Researcher: The surface this nanobody covers is a patch of strands and loops, bearing several arginines and a methionine, on a CopC domain-containing protein from Acetobacteraceae.

The target sequence is: MSSRYAFIRRGVFAAAFAALLAPGAASAHAMLHSSDPTDGATLSASPRALNLMFTEDCRVTALRLLDEGGREHQLRREGGRAASSRATATVATPLPPGAYRLEWRAMGDDGHVMSGAVRFAVNASR

The starting binder is: EVQLVESGGGLVQAGGSLRLSCVASGITVEDSFLAWYRQPPGNERDWVATITPERTYYADSVKGRFTVSRDNAKNTLYLQMNSLEPEDTATYYCWDVDNDIWGQGTLVTVSS

Modelled complex:
């Protein structure tokens, strides 16, 4: 259990020293650490950009922004598929009010592919 | 349209070998991120291996026994499986990571 979260109390001491090690032999999975917008956020206006931060370097292979009707909204990716702990995409056209889901897919340094989604809403009051 | 078609599955005795093929269309295998997954009977799909233009990756359970390769002229991905064990019994799937496209799968049964 080396790719988690909180752990056993003793693990706290060791975690700081392994920050630079690529866990090539031990399986480690890139996890979404945070996002902007944050998951579940309600925004007063369309975001200009979407940002994902991962727990380790990964190669983001897909980003798709969908509204609640399943329509895909165009994103312009930065950095391509280069390994990074951050992924940024520019929202090409301002989003109308509504609910949105940013679907992501990323390959970790160990070759595992993970996926997830960030949900947010754009408020109609402006 | 991206399509992936797996073949080469069958019945094999433990200790034996088998080579699976995944013929692709709509993508260039040489430039693609592709993976092999397997689904044992009654279980979820498990990762087996990934190939990128730069290197290959393997699950610990198959390292040293399985090898991924490709034939760019045939636009085909291969999985060479050696030293097969009964726990390798599964339906094996080829997956296009970028486009999220799966093949139909090919069944491998390893008998003791």
């Amino acid at each position: 259990m080396s790719s988690r979260y909180a752990f056993i109390r003793r693990g706290v001491f060791a975690a700081a020293f392994a920050a630079l090690l690529a866990p090539g032999a031990a399986s480690a999975h890139a996890m979404l650490h945070s996002s902007d917008p944050t998951d579940g956020a309600t925004l007063s206006a369309s975001p200009r950009a979407l940002n994902l931060m991962f727990t380790e370097d990964c190669r983001v292979t897909a980003l798709r922004l969908l509204d609640e009707g399943g329509r895909e909204h165009q994103l312009r990716r930065e950095g391509g598929r280069a390994a990074s702990s951050r992924a940024t995409a520019t929202v090409a056209t301002p989003l109308p009010p509504g609910a949105y889901r940013l679907e992501w897919r990323a390959m970790g340094d160990d070759g595992h592919v993970m996926s997830g989604a960030v949900r947010f809403a754009v408020n109609a009051s402006r | 349209e991206v399509q992936l078609v797996e073949s080469g599955g069958g019945l094999v005795q433990a200790g034996g070998s088998l080579r699976l093929s995944c013929v692709a269309s709509g993508i260039t295998v040489e430039d693609s991120f592709l993976a092999w997954y397997r689904q044992p009977p009654g279980n979820e799909r498990d990762w087996v291996a990934t190939i990128t233009p730069e290197r290959t990756y393997y699950a610990d359970s198959v390292k040293g026994r399985f090898t991924v390769s490709r034939d760019n002229a045939k636009n085909t991905l291969y999985l060479q499986m050696n030293s097969l064990e009964p726990e390798d019994t599964a339906t094996y799937y080829c997956w296009d990571v970028d486009n999220d496209i799966w093949g139909q799968g090919t069944l491998v049964t390893v008998s003791s």

Modeller: All structures and binding effects here are computed estimates, untested by experiment. Numbering runs sequentially along each chain, without an antibody scheme. Each step changes the incumbent, the best binder so far.

Researcher: In CDR1, Asp31 grazes the target's Arg81, while Phe33 rests against its Arg59, Thr61, Arg81 and Met107. Does tyrosine in place of both Asp31 and Phe33 tighten binding?

Modeller: No, predicted binding is weaker. No reliable pose emerges to explain why, and either tyrosine could be responsible.

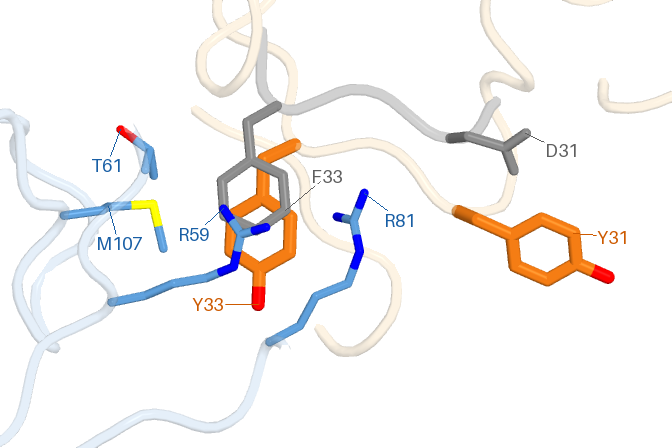
Tyrosine in place of Asp31 and Phe33, with old side chains gray, new ones orange, and target Arg59, Thr61, Arg81 and Met107 blue. The close-ups each come from a single predicted structure, whose polar contacts are dashed; the discussion ignores those that don't recur across predictions.

Researcher: In CDR2, Thr52 touches target Met107, and Tyr57 covers target Met107, Asp110 and Gly111. CDR3's Asp100 forms a salt bridge with target Arg105. Might phenylalanine in place of Thr52, tryptophan in place of Tyr57 and glutamate in place of Asp100 bind more poorly?

Modeller: Yes, much poorer binding is expected. The pose is uncertain, but all three side chains grow, so crowding is plausible.

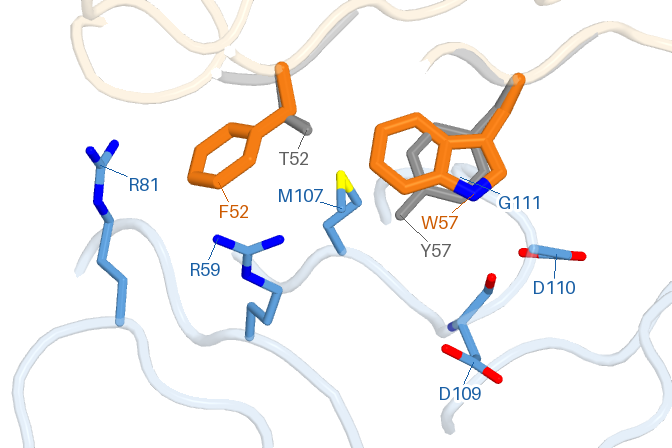
Tryptophan in place of Tyr57 and phenylalanine in place of Thr52, overlaid on the earlier pose near target Met107, Asp110 and Gly111.

Researcher: My budget covers only improvements. Does histidine in place of Tyr57 qualify, as a lone change over that same patch?

Modeller: It doesn't; predicted binding falls sharply, with no dependable pose. Histidine's smaller, more polar ring may cover the target's methionine and neighbouring loop poorly.

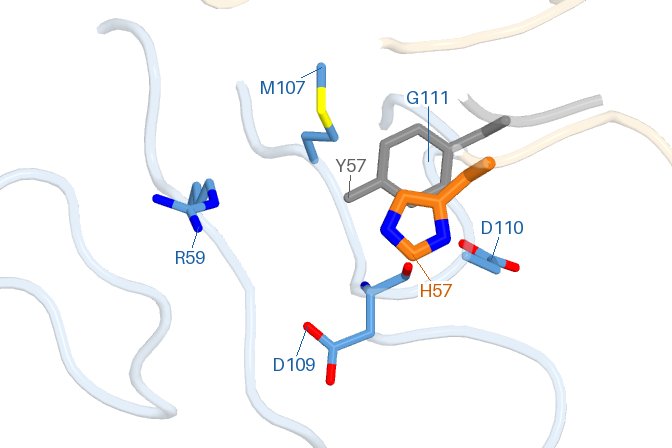
Histidine in place of Tyr57, near target Met107, Asp110 and Gly111.

Researcher: CDR2's Glu54 pairs with target Arg59. CDR3's Val97 touches target Thr61 and Val113, and its backbone hydrogen-bonds to target Arg105. Is binding tighter with aspartate in place of Glu54 and asparagine in place of Val97?

Modeller: Yes, it is predicted to be tighter, and this becomes the incumbent. Asp54 keeps the salt bridge. Asn97 keeps the backbone bond and adds hydrogen bonds to target Thr61 and Arg105, though binder Thr50 loses its bond to the target's Gly111 backbone. An amide probably suits those polar neighbours better than valine, but neither change is isolated.

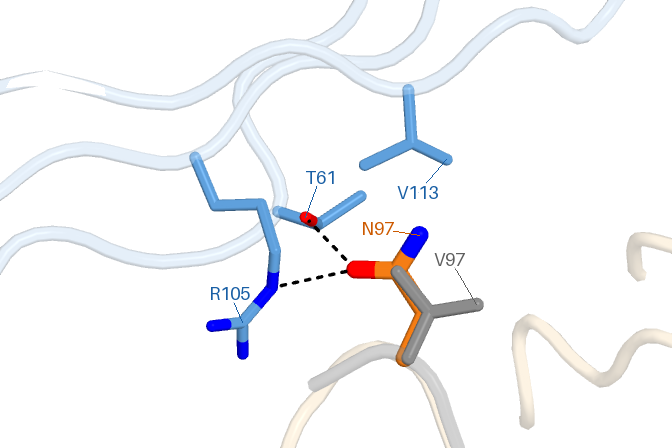
Asparagine in place of Val97 near target Thr61, Arg105 and Val113, with the old binder overlaid on the new pose.

Researcher: Next come aspartate in place of Phe33, phenylalanine in place of Trp95 and glycine in place of Asn99. Phe33 has its original partners; in CDR3, Trp95 lies against target Arg105 and Val113, and Asn99 brushes that arginine. Should I expect poorer binding?

Modeller: Yes, far poorer in the prediction, with no trustworthy pose. Removing one aromatic side chain and shrinking another may cost packing, while glycine may loosen the loop.

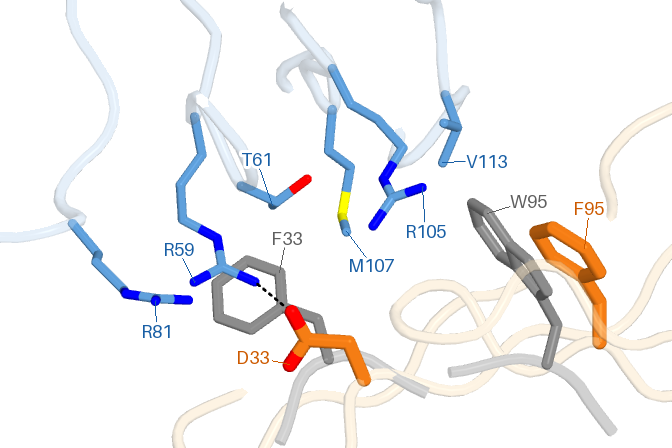
Aspartate in place of Phe33 and phenylalanine in place of Trp95, near target Thr61, Arg105, Met107 and Val113.

Researcher: Asp54 and CDR3's Asp98 pair with target Arg59 and Arg81 respectively, and Asn97 bonds to target Thr61 and Arg105. Do alanine in place of Asp54, valine in place of Asn97 and serine in place of Asp98 earn a share of my budget?

Modeller: They don't; computed binding drops steeply. The pose is unresolved, but giving up two salt bridges and the amide's hydrogen bonds together could explain it.

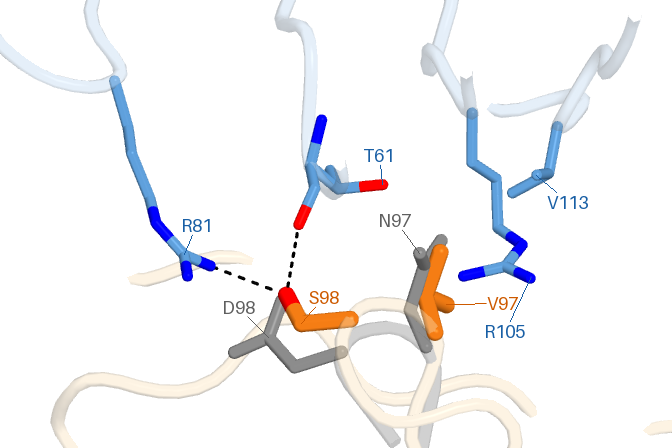
Valine in place of Asn97 and serine in place of Asp98, near target Thr61, Arg81 and Arg105.

Researcher: Tyr57 now lies against target Met107, Asp109, Asp110 and Gly111. Does aspartate in place of Tyr57 give a tighter hold?

Modeller: No, modelled binding is much weaker, and the binder cannot be placed reliably. The likely costs are losing the ring and bringing negative charge near two target aspartates.

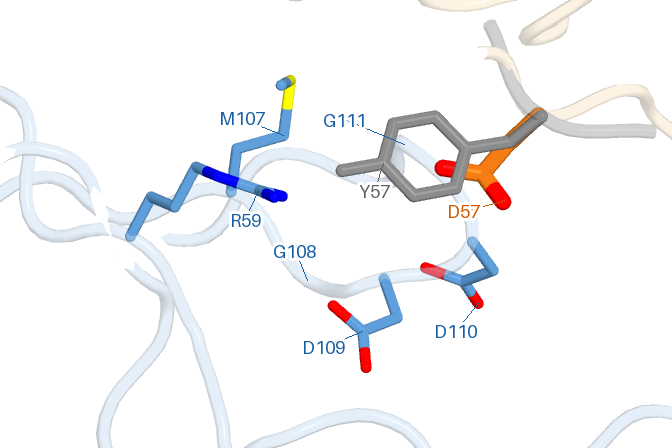
Aspartate in place of Tyr57, near target Met107, Asp109 and Asp110.

Researcher: Against those same four residues, might phenylalanine in place of Tyr57 bind more poorly?

Modeller: Yes, poorer binding is expected. The ring still meets target Met107, Asp110 and Gly111, but no longer Asp109. Tyrosine's hydroxyl may extend its reach along the loop in this incumbent.

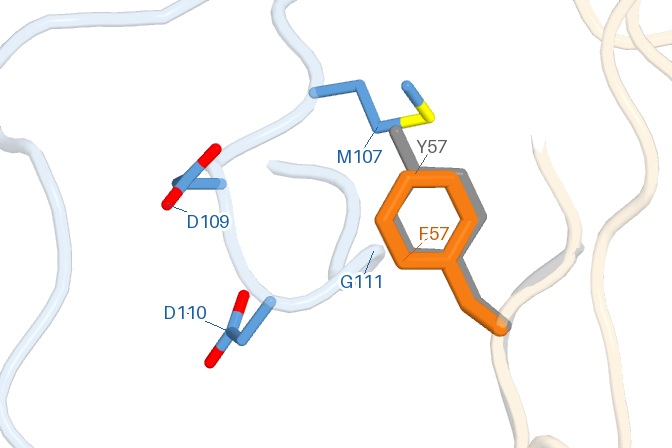
Phenylalanine in place of Tyr57 near target Met107, Asp109, Asp110 and Gly111, with the old binder overlaid on the new pose.

Researcher: CDR2's Thr50 skims target Met107 and Gly111, Thr52 touches that methionine, and Tyr57 covers it and the loop. Are valine in place of Thr50, isoleucine in place of Thr52 and phenylalanine in place of Tyr57 worth funding?

Modeller: They aren't; predicted binding goes far down, leaving no credible pose. Three hydroxyls disappear. Since phenylalanine alone costs less, replacing one or both threonines probably adds harm.

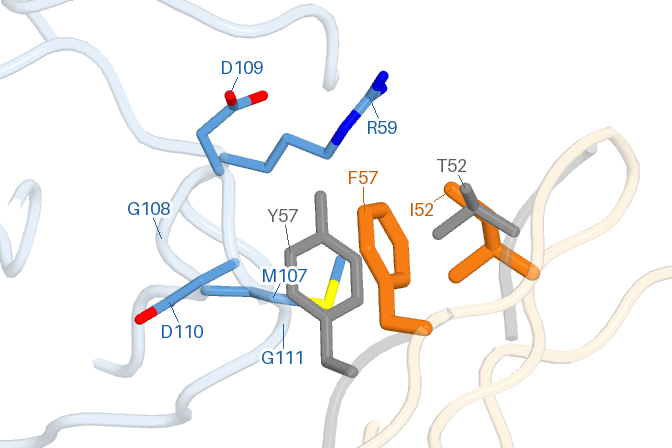
Phenylalanine in place of Tyr57 and isoleucine in place of Thr52, near target Met107, Asp110 and Gly111.

Researcher: Asp100 now simply leans on target Arg105. Does asparagine in place of Asp100 bind more tightly?

Modeller: No, predicted binding is essentially unchanged, so the incumbent stays. Asn100 only grazes the arginine, and the result suggests that negative charge here contributes little.

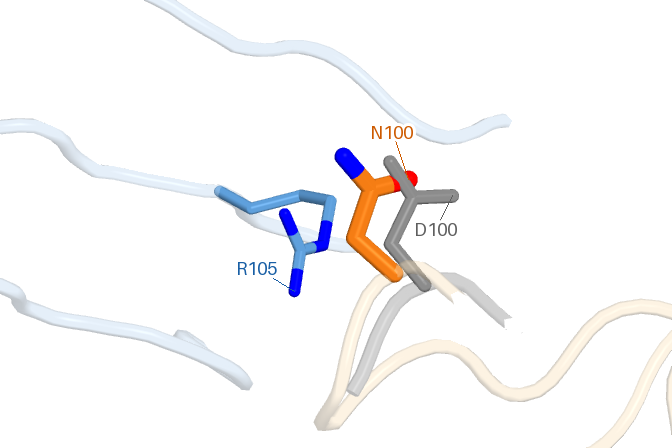
Asparagine in place of Asp100, beside target Arg105.

Researcher: Phe33 still contacts target Arg59, Thr61, Arg81 and Met107. Might leucine in place of Phe33 weaken binding?

Modeller: No, it is expected to bind better and becomes the incumbent. Leu33 packs only against target Thr61, and target Arg81 loses its salt bridge with binder Asp98 and its hydrogen bond to binder Asp31's backbone. However, Thr50 regains its bond to the target's Gly111 backbone, and Asn97 gains one to the target's Thr61 backbone. A smaller hydrophobic side chain may let the binder settle better against the strands.

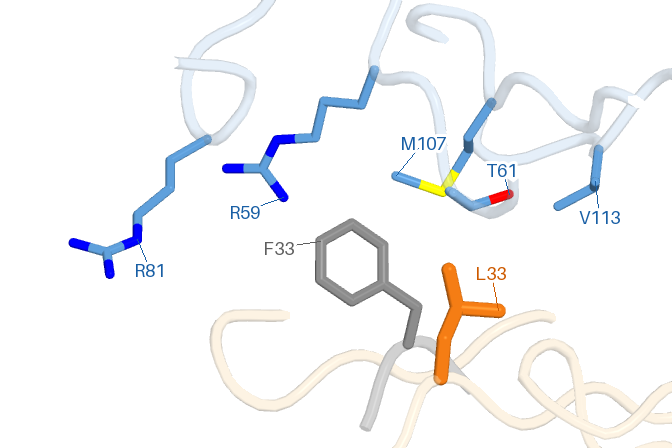
Leucine in place of Phe33, near target Arg59, Thr61, Arg81 and Met107.

Researcher: Thr50 has that backbone bond, Asp54 now lacks a steady partner, and Asp98 just brushes target Thr61 and Arg105. Do asparagine in place of Thr50, tryptophan in place of Asp54 and isoleucine in place of Asp98 qualify for my budget?

Modeller: They don't; modelled binding declines greatly, and the pose is unclear. Disturbing Thr50's bond or replacing acids with hydrophobic bulk could each contribute.

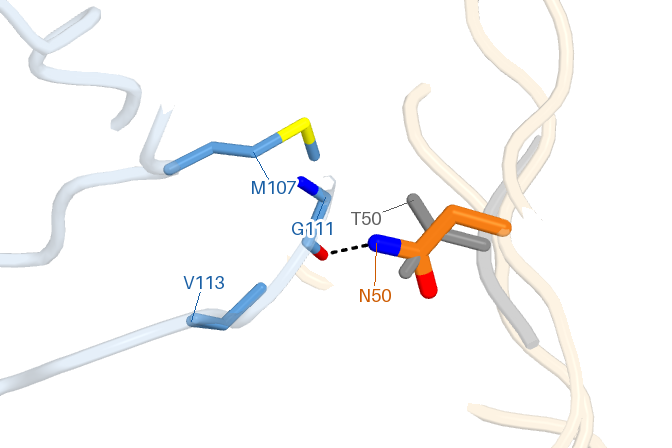
Asparagine in place of Thr50, near target Met107, Gly111 and Val113.

Researcher: Asp54 remains unpartnered, while Tyr57 covers target Met107, Asp110 and Gly111. Is binding tighter with serine in place of both Asp54 and Tyr57?

Modeller: No, it is predicted to be far weaker. Ser54 finds no lasting contact and Ser57 scarcely reaches the loop, although framework Trp47 picks up target Asp110. Losing the ring is the likelier cause, given the earlier single changes there.

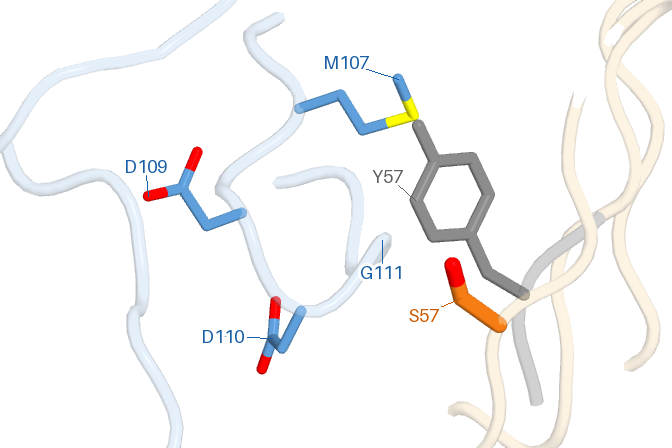
Serine in place of Tyr57, near target Met107, Asp110 and Gly111.

Researcher: Consider glutamate in place of Asp54, alanine in place of Asp98 and asparagine in place of Asp100. Asp54 is still free, Asp98 skims target Thr61 and Arg105, and Asp100 rests on that arginine. Might binding be poorer?

Modeller: No, better binding is expected, and all three changes enter the incumbent. Glu54 has no steady contact, Ala98's backbone hydrogen-bonds to target Arg105, and Asn100 lies against the same arginine. Shedding two nearby negative charges may help CDR3 settle, but no single change can take the credit.

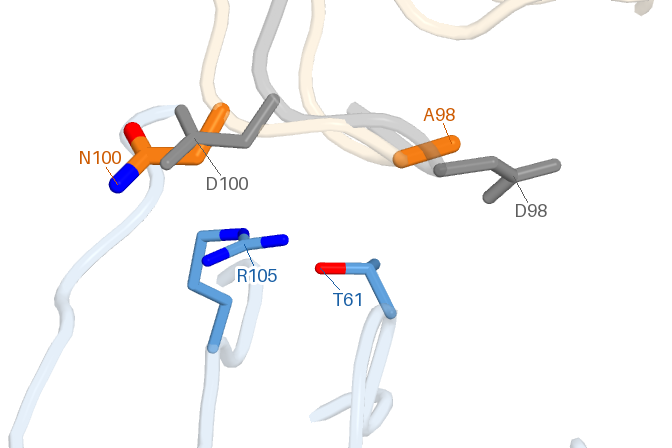
Asparagine in place of Asp100 and alanine in place of Asp98, near target Thr61 and Arg105.

Researcher: With Asn100 lying against target Arg105, does glutamate in place of Asn100 merit the expense?

Modeller: It doesn't; predicted binding goes down. Glu100 keeps the packing and adds a salt bridge to that arginine, so the contacts don't explain the loss.

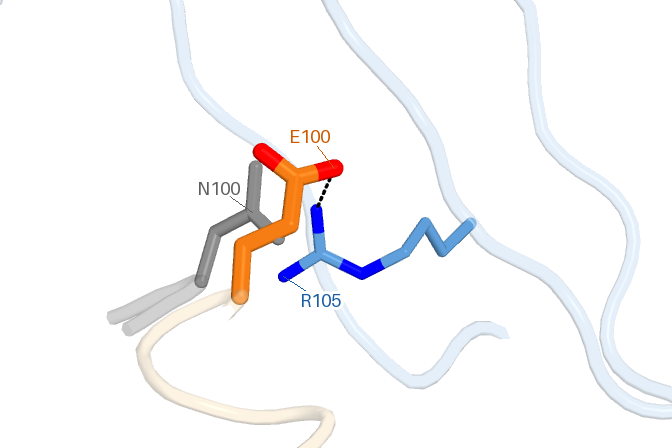
Glutamate in place of Asn100, beside target Arg105.

Researcher: Asn97 hydrogen-bonds to target Arg105 and to both the side chain and backbone of target Thr61. Does aspartate in place of Asn97 strengthen binding?

Modeller: No, computed binding is weaker. Asp97 forms a salt bridge with the arginine and still bonds to the threonine's side chain, but loses the bond to its backbone. Binder Leu33 also shifts from target Thr61 to Met107. Asparagine's side chain can donate a hydrogen bond whereas charged aspartate's cannot, which may be the difference.

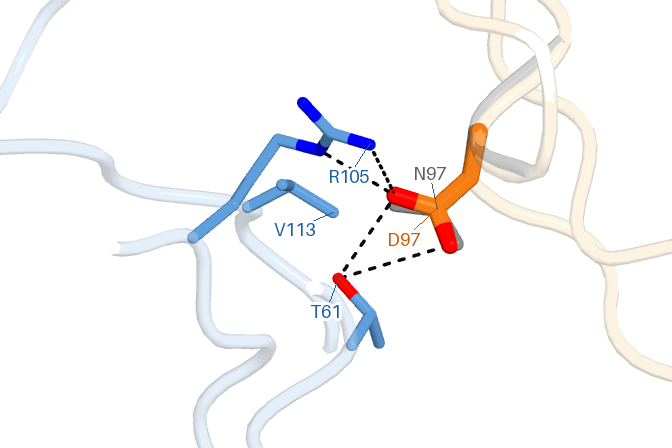
Aspartate in place of Asn97 near target Thr61, Arg105 and Val113, with the old binder overlaid on the new pose.

Researcher: In this incumbent, Tyr57 touches target Met107, Asp110 and Gly111. Might phenylalanine in place of Tyr57 bind more poorly here?

Modeller: No, similar binding is expected, and the incumbent keeps tyrosine. Phenylalanine preserves all three contacts. This time there is no contact with target Asp109 to lose, which may be why the hydroxyl matters less.

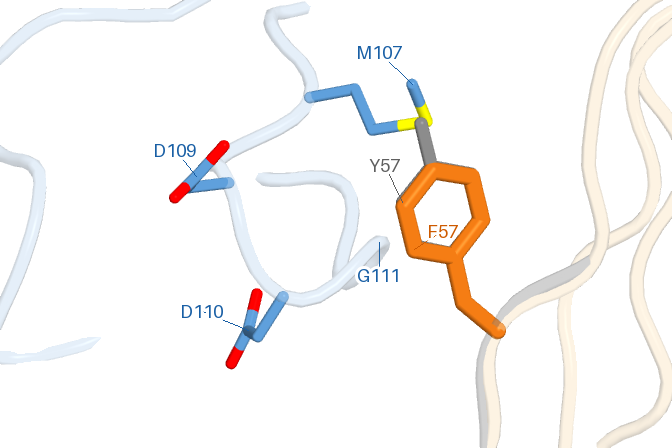
Phenylalanine in place of Tyr57 near target Met107, Asp110 and Gly111, with the old binder overlaid on the new pose.

Researcher: Which design comes out best overall?

Modeller: The one with leucine in place of Phe33, asparagine in place of Val97, alanine in place of Asp98 and asparagine in place of Asp100; position 54 is back to glutamate. It is predicted to bind far better than the start, with moderate confidence in the modelled interface.

Its sequence is: EVQLVESGGGLVQAGGSLRLSCVASGITVEDSLLAWYRQPPGNERDWVATITPERTYYADSVKGRFTVSRDNAKNTLYLQMNSLEPEDTATYYCWDNANNIWGQGTLVTVSS

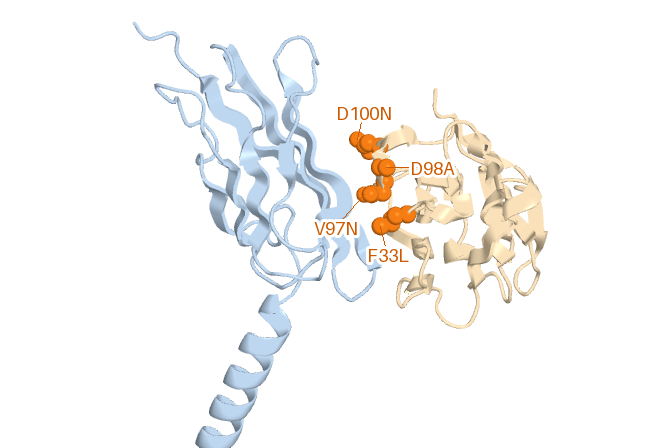
The whole final complex, with the target pale blue, the binder pale orange and side chains that differ from the start as orange spheres.

Researcher: What does this target want from a binder?

Modeller: The predictions favor a six-membered aromatic ring at binder position 57, over target Met107, Asp110 and Gly111, with tyrosine the safer choice. At 33 they prefer leucine to phenylalanine, and at 97 an amide that bonds to target Thr61 and Arg105. Neutral Ala98 and Asn100 suit that arginine, though their gain comes as part of a group.

The best design also keeps Thr50 bonded to the target's Gly111 backbone, Thr52 on target Met107, Trp47 on target Gly111 and His112, and Trp95 on target Arg105 and Val113. None of these four is changed alone, so their individual worth is uncertain.

The predictions argue against small or strongly polar side chains at 57, and against putting acids at 97 or 100 just because an arginine is near. Both new salt bridges to target Arg105 come with weaker predicted binding, so ring packing and backbone hydrogen bonds look like the better guides.